The target is the BH3024 protein from Halalkalibacterium halodurans.

Target sequence: MQPFRVTLVEDEPSHATLIQYHLNQLGAEVTVHPSGSAFFQHRSQLSTCDLLIVSDQLVDLSIFSLLDIVKEQTKQPSVLILTTGRHELIESSEHNLSYLQKPFAISELRAAIDYHKPSMGVTMNV

Starting antibody Fv, with heavy (H:) and light (L:) chains each numbered sequentially: VH: QVQLVQSGAEVKKPGSSVKVSCKASGYNIADDTIHWVRQAPGQGLEWIGYIDNIIDKSEYNQKFKDKATITADESTNTAYMELSSLRSEDTAVYYCARQHLGLKYWGQGTLVTVSS VL: DIQMTQSPSTLSASVGDRVTITCSASSSIILLHWYQQKPGKAPKLLIYTNEILASGVPARFSGSGSGTEFTLTISSLQPDDFATYYCHQSFTYSATFGQGTKVEVK

Structure prediction before any mutation:
Amino acid sequence: MQPFRVTLVEDEPSHATLIQYHLNQLGAEVTVHPSGSAFFQHRSQLSTCDLLIVSDQLVDLSIFSLLDIVKEQTKQPSVLILTTGRHELIESSEHNLSYLQKPFAISELRAAIDYHKPSMGVTMNV
Amino acid sequence: QVQLVQSGAEVKKPGSSVKVSCKASGYNIADDTIHWVRQAPGQGLEWIGYIDNIIDKSEYNQKFKDKATITADESTNTAYMELSSLRSEDTAVYYCARQHLGLKYWGQGTLVTVSS
Amino acid sequence: DIQMTQSPSTLSASVGDRVTITCSASSSIILLHWYQQKPGKAPKLLIYTNEILASGVPARFSGSGSGTEFTLTISSLQPDDFATYYCHQSFTYSATFGQGTKVEVK
């Protein structure tokens, strides 16, 4: 039995708190980085990460540079991008990407997380 | 393999415009960011801007915001940069480059010469 | 925008010399890349993410630094290494290059 490990990179504190709260209720093990710099310093931890949730509005790290950091890892998580832009759902063949537009309902957040869970999911912590 | 092939050299008069193409092969331009960079004769590299089809976003160096327009056509796998109101100081080699662990893949460059 | 200043602008060196090029940022940055350019050719990526060698780049090249100060080192200069070198930051949605450092024959 493996925990569902999530890394959250979000520099808006109220958004980070809300998302962490709901991830914890879903039984995820959550690591939170309040900045792109903190994420970069701990990037080796991605080797044990199942889902990376990131804001595309970080003031200190562009999203395209962040995605390059993910590509550097030998084992890459799925990625959920929290965006203020309008997007159609797009998945890259190089890594599993999805988008969630801010502001979002809690049900949308949970659905986005469920999309990335392995087929077994985080069933032990319902 | 991944290759970026740019359109040929252009000679233009001041006040005109030019559109440089950058055709990608070996990958889909919708998957990554393409940057445009120029180099005036004997000068250094100067970033113009990028287009990123993953997040549907483009940004420009403030110097080029009213000069350059960067677009992409996913159906032909080609990026474009249009320069307007050309002046002699716009004479340079213009490069496209794909971001994939830094700017790893570069086009061959397109010389744009602006003279009367 | 973040200004990138390279030092020196020109460097005269002999084969076998240890060459050090610095790149200073006007404010703290996270990511820096190094490029080599020879006349008439497109730039070539040498080092990405501060210190990682690009594929096919010889081990005599190394990158280091953090914050506002970054260094490219060539441990023992070879004839193929006479070129111009650029640092490049893509820290935010804006990107900038250093002005370049030309390494030339002494």

All structures and binding effects here were computed rather than measured, and they may be mistaken.

The first mutant, L:Phe91Thr with L:Thr92Asn, seemed in the prediction to help binding greatly. In CDR-L3, L:Phe91 had rested against the target's Asp60 and made a backbone hydrogen bond with Ser62 (unprefixed residues are always the target's), while L:Thr92 had hardly reached the surface. The roles now reversed: L:Thr91 made only glancing contact, and L:Asn92 hydrogen-bonded to the backbone of Asp56, Leu58, Leu61 and Ile63. An amide suits the exposed backbone of a loop, though the gain could not be assigned to either substitution alone. The pair became the baseline.

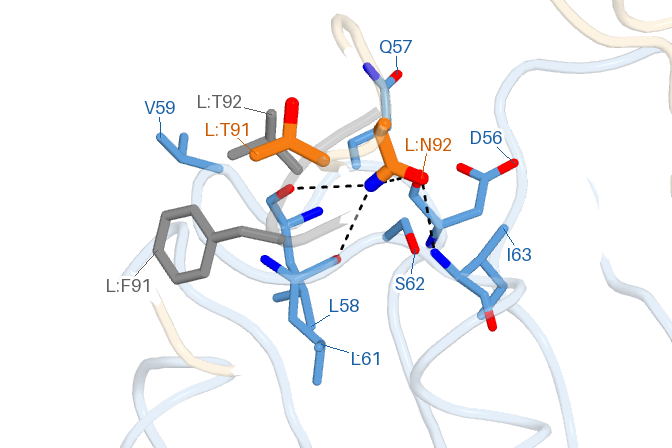
L:Phe91Thr and L:Thr92Asn beside target residues Asp56 to Ile63, with the old binder superposed on the new pose, old side chains gray, new ones orange and target residues blue. Dashes in these pictures mark polar contacts in a single prediction; the text follows the consensus of the predictions, so the two can differ.

Judged against that baseline, L:Tyr48Gln conferred weaker predicted binding. The framework tyrosine had lain against Glu72, on a target helix, and glutamine only brushed it. The pose shifted, separating H:His35 from Phe64 and H:Ile54 from Tyr99. The broad ring probably gave support that a flexible amide could not.

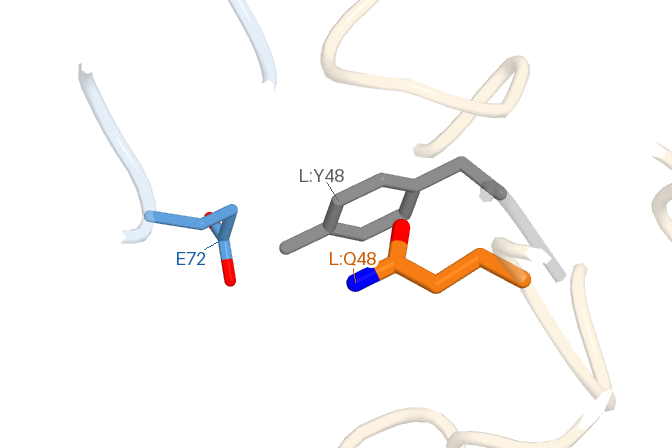
L:Tyr48Gln and the target's Glu72.

As a result of H:Ile55Arg with L:Leu31Ala, modelled affinity decreased. H:Ile55, in CDR-H2, had contacted His87 and Tyr99, and L:Leu31, in CDR-L1, had sat among Phe40, Leu61, Ser65 and Ile69. The antibody adopted a different pose, with the arginine forming a salt bridge to Asp11 and the alanine grazing Ser37 and Gln41. The new charge pair apparently did not repay the loss of the original arrangement.

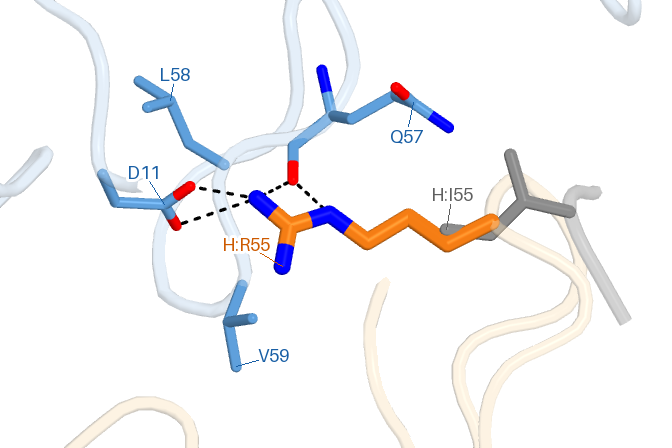
H:Ile55Arg with the target's Asp11, Gln57, Leu58 and Val59, the old binder superposed on the new pose.

Combining H:Ile54Met with L:Leu31Tyr looked, by computation, to hurt binding. Again the antibody docked differently. Methionine exchanged the isoleucine's contact with Tyr99 for Ile63, Phe64, Arg86 and Leu89, while the tyrosine left the Phe40 patch and hydrogen-bonded to Asp11. The ring may have been too bulky for the leucine's site, but either substitution could have driven the move.

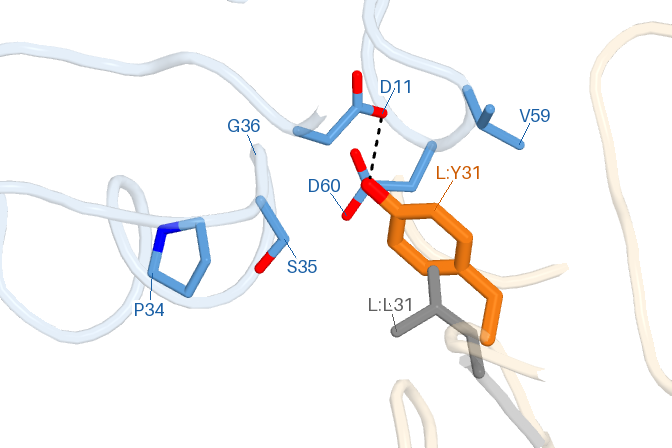
L:Leu31Tyr with the target's Asp11, Ser35, Val59 and Asp60, the old binder superposed on the new pose.

Relative to the baseline, H:Ile55Trp conferred much poorer predicted binding. The isoleucine had fitted against His87 and Tyr99 while its backbone bonded to that of Arg86. With tryptophan no reliable pose emerged, so its contacts could not be read. A rigid indole may simply have been too large here.

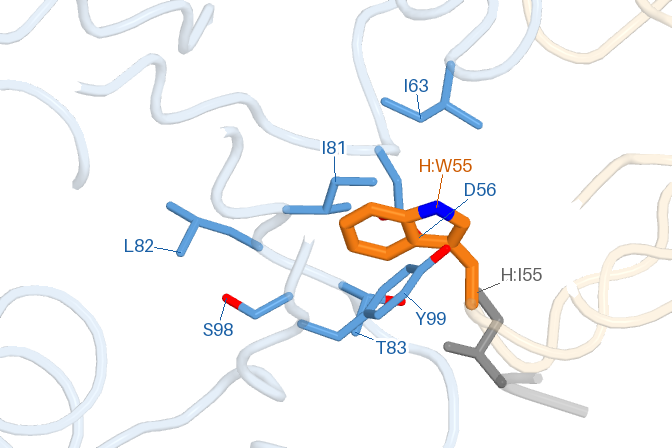
H:Ile55Trp superposed on the baseline pose, near the target's Asp56, Ile63, Thr83 and Tyr99.

With H:Asp52Glu and L:Tyr93Asp, computed affinity roughly held. Neither acid at H:52 did more than skim the target. L:Tyr93 had hydrogen-bonded to Gln57, whereas aspartate found no lasting partner, and L:Asn92 lost its bonds to Leu58, Leu61 and Ile63. A new bond from L:Ser90 to Ser65 may have compensated, or this polar network mattered less than its appearance suggested. The baseline was retained.

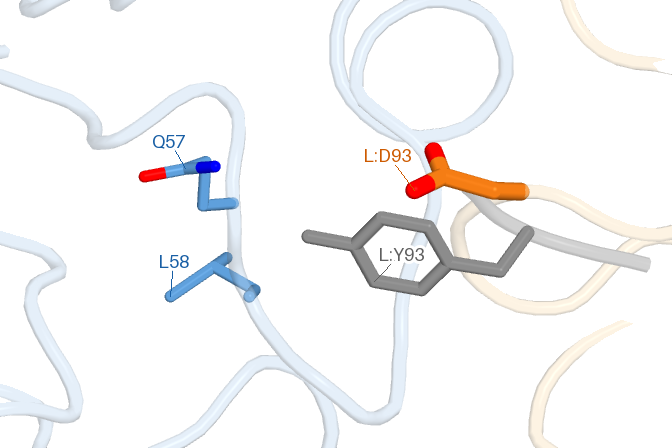
L:Tyr93Asp with the target's Gln57 and Leu58.

The substitution L:Ser90Arg appeared in the model to hurt binding severely. Both the serine and the arginine touched Phe64, but around the arginine the heavy chain's contacts rearranged. H:His35 left that ring, H:Asp52 and H:Ile55 moved against it, and H:Lys57 lost its salt bridge to Asp56. I inferred that a long, charged side chain crowded the space where both chains met Phe64.

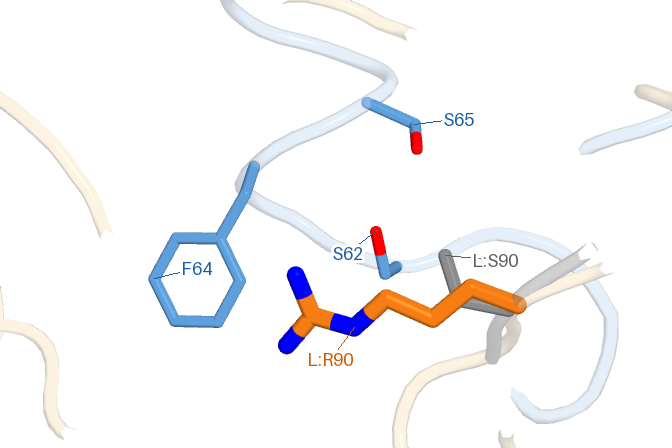
L:Ser90Arg with the target's Ser62, Phe64 and Ser65.

Set against the baseline, L:Ile30Gly gave far weaker predicted binding. This CDR-L1 isoleucine had spanned Gly36, Ser37 and Phe40 on a helix and Asp60 and Leu61 in the neighboring loop. The glycine mutant could not be placed on the target with any certainty. Removing the side chain probably cost a hydrophobic anchor and may also have loosened the CDR.

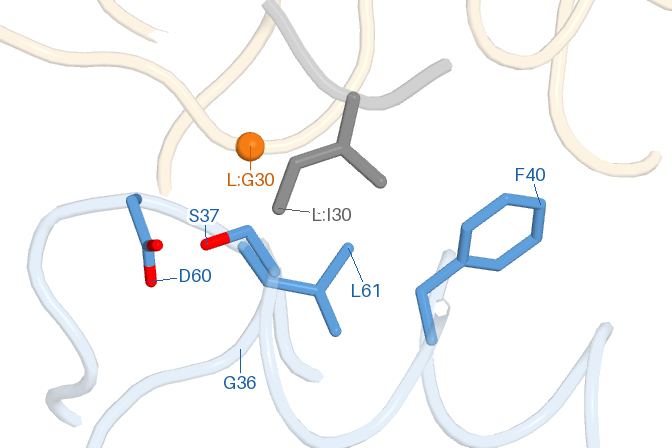
L:Ile30Gly with the target's Gly36, Ser37, Phe40, Asp60 and Leu61.

Following H:Lys57Tyr, predicted affinity fell. The CDR-H2 lysine had formed a salt bridge with Asp56, and the neutral tyrosine offered only a faint contact with Phe64 in return. L:Asn92 also lost its bonds to Leu58 and Leu61. A positive charge seemed the better match beside this acidic loop.

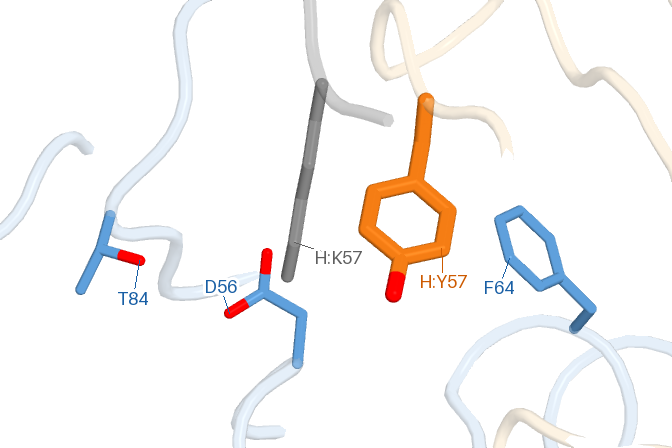
H:Lys57Tyr with the target's Asp56, Phe64 and Thr84.

In CDR-H3, H:Leu101Tyr seemed from the calculation to hurt binding. Tyrosine kept the leucine's backbone hydrogen bond and side-chain contact with Asp68, and reached Glu72 as well. However, H:Gly102 lost its own backbone bond to Asp68, and the salt bridge between H:Asp32 and Lys71 broke. The larger ring probably gained its reach at the expense of its neighbors.

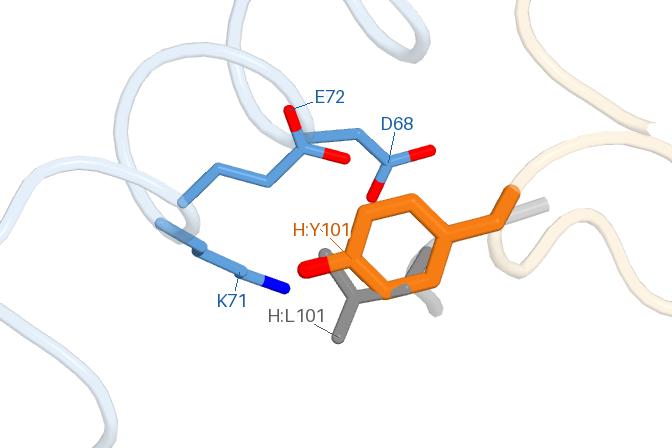
H:Leu101Tyr with the target's Asp68, Lys71 and Glu72.

Compared with the baseline, L:Ile30Ala with L:Leu31Met conferred diminished binding in the model. Alanine still touched Ser37 and Leu61 and made a backbone bond with Asp60, but gave up Gly36 and Phe40. Methionine kept the leucine's hydrophobic partners and lost Ser65. The pose shifted, taking H:His35 off Phe64. Given the glycine result, I suspected the smaller residue at L:30, although the pair did not separate the effects.

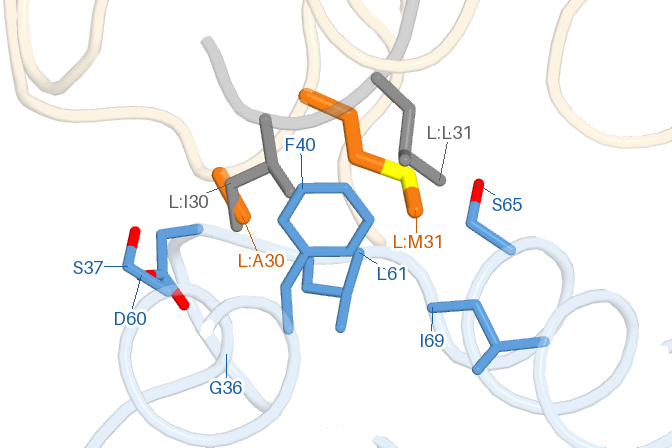
L:Ile30Ala and L:Leu31Met with the target's Ser37, Phe40, Asp60, Leu61 and Ile69.

When H:Tyr50Phe was paired with H:Leu101Tyr, computed affinity decreased. H:Tyr50 had leaned on Phe64, whereas phenylalanine made no consistent contact. H:Tyr101 preserved the interactions with Asp68, but the salt bridges to Lys71 and Asp56 disappeared. Because H:Leu101Tyr had already been unfavorable alone, this mutant said little about the value of the hydroxyl at H:50.

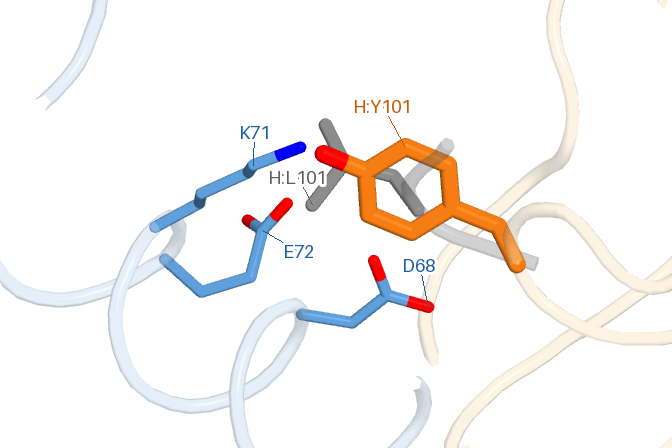
H:Leu101Tyr, in the double mutant, with the target's Asp68, Lys71 and Glu72.

The CDR-L2 substitution L:Thr49Gly looked highly damaging to predicted binding. Threonine had touched both Phe40 and Glu72 and hydrogen-bonded to the latter. Glycine kept none of this, and L:Leu31 also slipped away from Leu61. With a methyl and a hydroxyl, threonine seemed well suited to a site between an aromatic ring and a carboxylate.

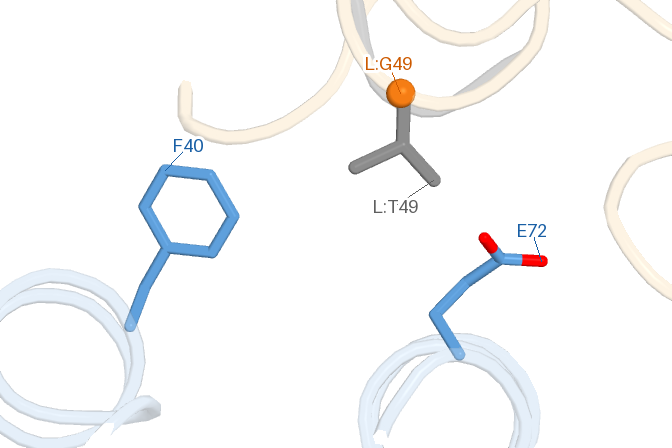
L:Thr49Gly with the target's Phe40 and Glu72.

Judged against the baseline, L:Asn92Ser with L:Tyr93Asn left predicted binding essentially unchanged. Serine retained the hydrogen bonds to the backbone of Leu58 and Leu61 but not those to Asp56 and Ile63, and L:Asn93 lost the tyrosine's bond to Gln57. L:Ser90 again picked up Ser65. This end of CDR-L3 appeared tolerant, and the baseline stayed as it was.

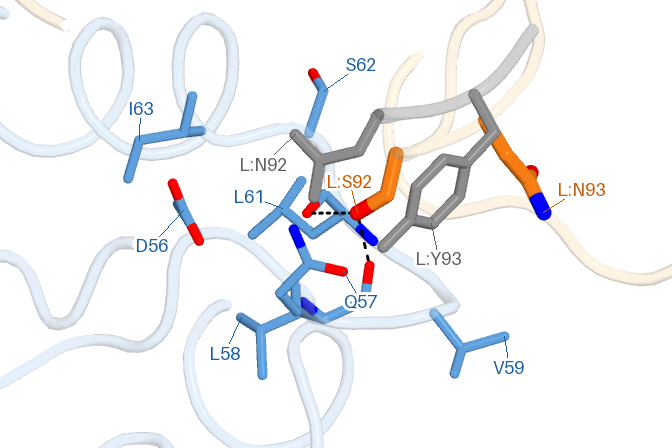
L:Asn92Ser and L:Tyr93Asn with target residues Asp56 to Ile63.

As a result of L:Leu31Val, predicted affinity increased. Leucine had pressed against Phe40, Leu61, Ser65 and Ile69, whereas the shorter valine touched them only lightly, and a hydrogen bond from H:Asp31 to Ser93 was lost. The contacts did not explain the gain, though a compact hydrophobic side chain might have relieved some crowding. This mutant became the baseline.

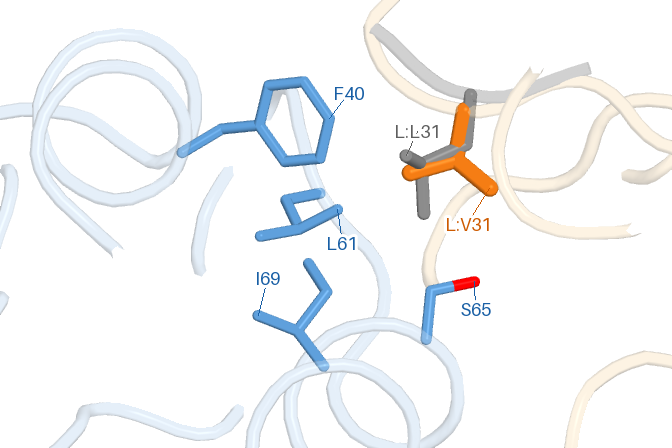
L:Leu31Val with the target's Phe40, Leu61, Ser65 and Ile69.

On that background, L:Asn92Asp seemed about neutral for computed binding. The aspartate side chain, normally unable to donate hydrogen bonds, kept none of the asparagine's contacts with the loop, and L:Tyr93 lost Gln57. Meanwhile L:Ser90 left Phe64 for a backbone bond to Ser62, and H:Gln99 settled against Asp68. Either these adjustments compensated or the asparagine's bonds were dispensable. The substitution was not carried forward.

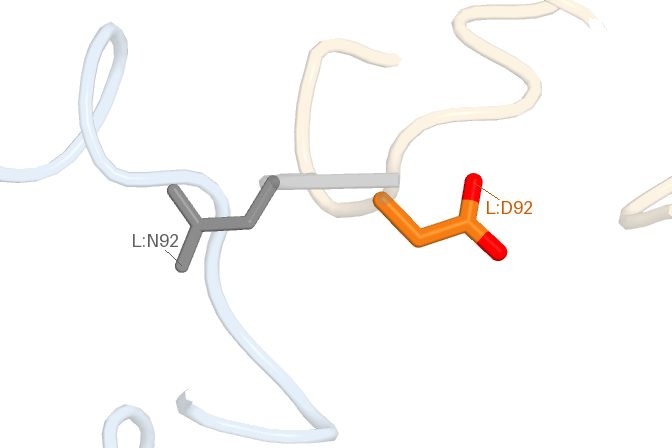
L:Asn92Asp, with the old binder superposed on the new pose and no target residue near enough to draw.

Against the baseline, H:Ile55Gln with L:Ile30Pro conferred greatly diminished predicted binding. Glutamine kept the isoleucine's contact with Tyr99, touched His87, and added hydrogen bonds to Thr83 and the Arg86 backbone. Proline retained the contacts of L:Ile30 apart from Gly36, and L:Val31 drew closer to the target, while L:Ser90 left Phe64. These changes hardly accounted for so large a loss. Proline may have strained CDR-L1, or burying a polar amide may have been costly.

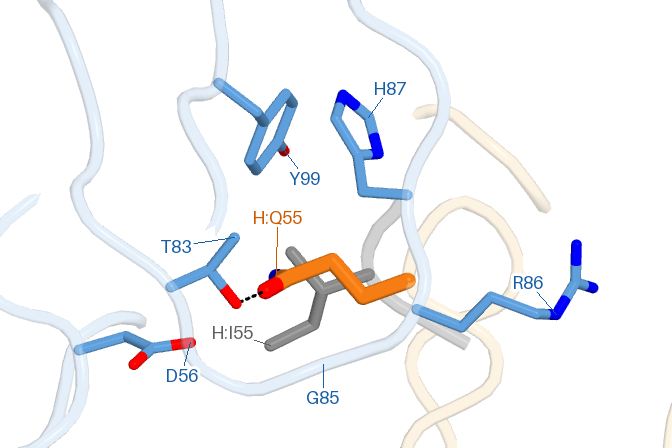
H:Ile55Gln with the target's Thr83, Arg86, His87 and Tyr99.

The best design overall therefore carried L:Leu31Val, L:Phe91Thr and L:Thr92Asn. Its predicted binding was far better than that of the starting antibody, and its interface was modelled with confidence.

Final design: VH: QVQLVQSGAEVKKPGSSVKVSCKASGYNIADDTIHWVRQAPGQGLEWIGYIDNIIDKSEYNQKFKDKATITADESTNTAYMELSSLRSEDTAVYYCARQHLGLKYWGQGTLVTVSS VL: DIQMTQSPSTLSASVGDRVTITCSASSSIIVLHWYQQKPGKAPKLLIYTNEILASGVPARFSGSGSGTEFTLTISSLQPDDFATYYCHQSTNYSATFGQGTKVEVK

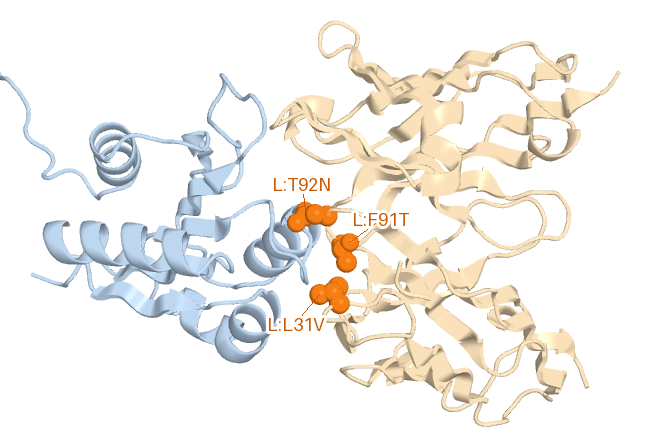
The whole final complex, with the target pale blue, the binder pale orange and the side chains that differ from the start as orange spheres.

Taken together, the predictions favored a binder that surrounded Phe64 with H:Thr33, H:His35, H:Tyr50, H:Gln99 and a small residue at L:90. On the Phe40 side, they favored a substantial branched hydrophobe at L:30, a compact valine at L:31, and threonine at L:49, with the L:Tyr48 ring lying against Glu72. Asp68 was held by H:Gln99 and the backbone of H:Leu101 and H:Gly102, and Lys71 by H:Asp32. The isoleucines at H:54 and H:55 covered Tyr99. Lysine was preferred to tyrosine at H:57, although its salt bridge to Asp56 was not evident in the final model. In CDR-L3, the predictions favored L:Thr91 with L:Asn92, while tolerating other small polar residues at L:92 and L:93.

They disfavored stripping L:30 or L:49 to glycine, replacing the ring at L:48 with glutamine, and adding bulk in the form of arginine at L:90, tryptophan at H:55 or tyrosine at H:101. Extra contacts were a poor guide to predicted affinity, and mutants that moved the antibody out of its baseline pose generally fared worse.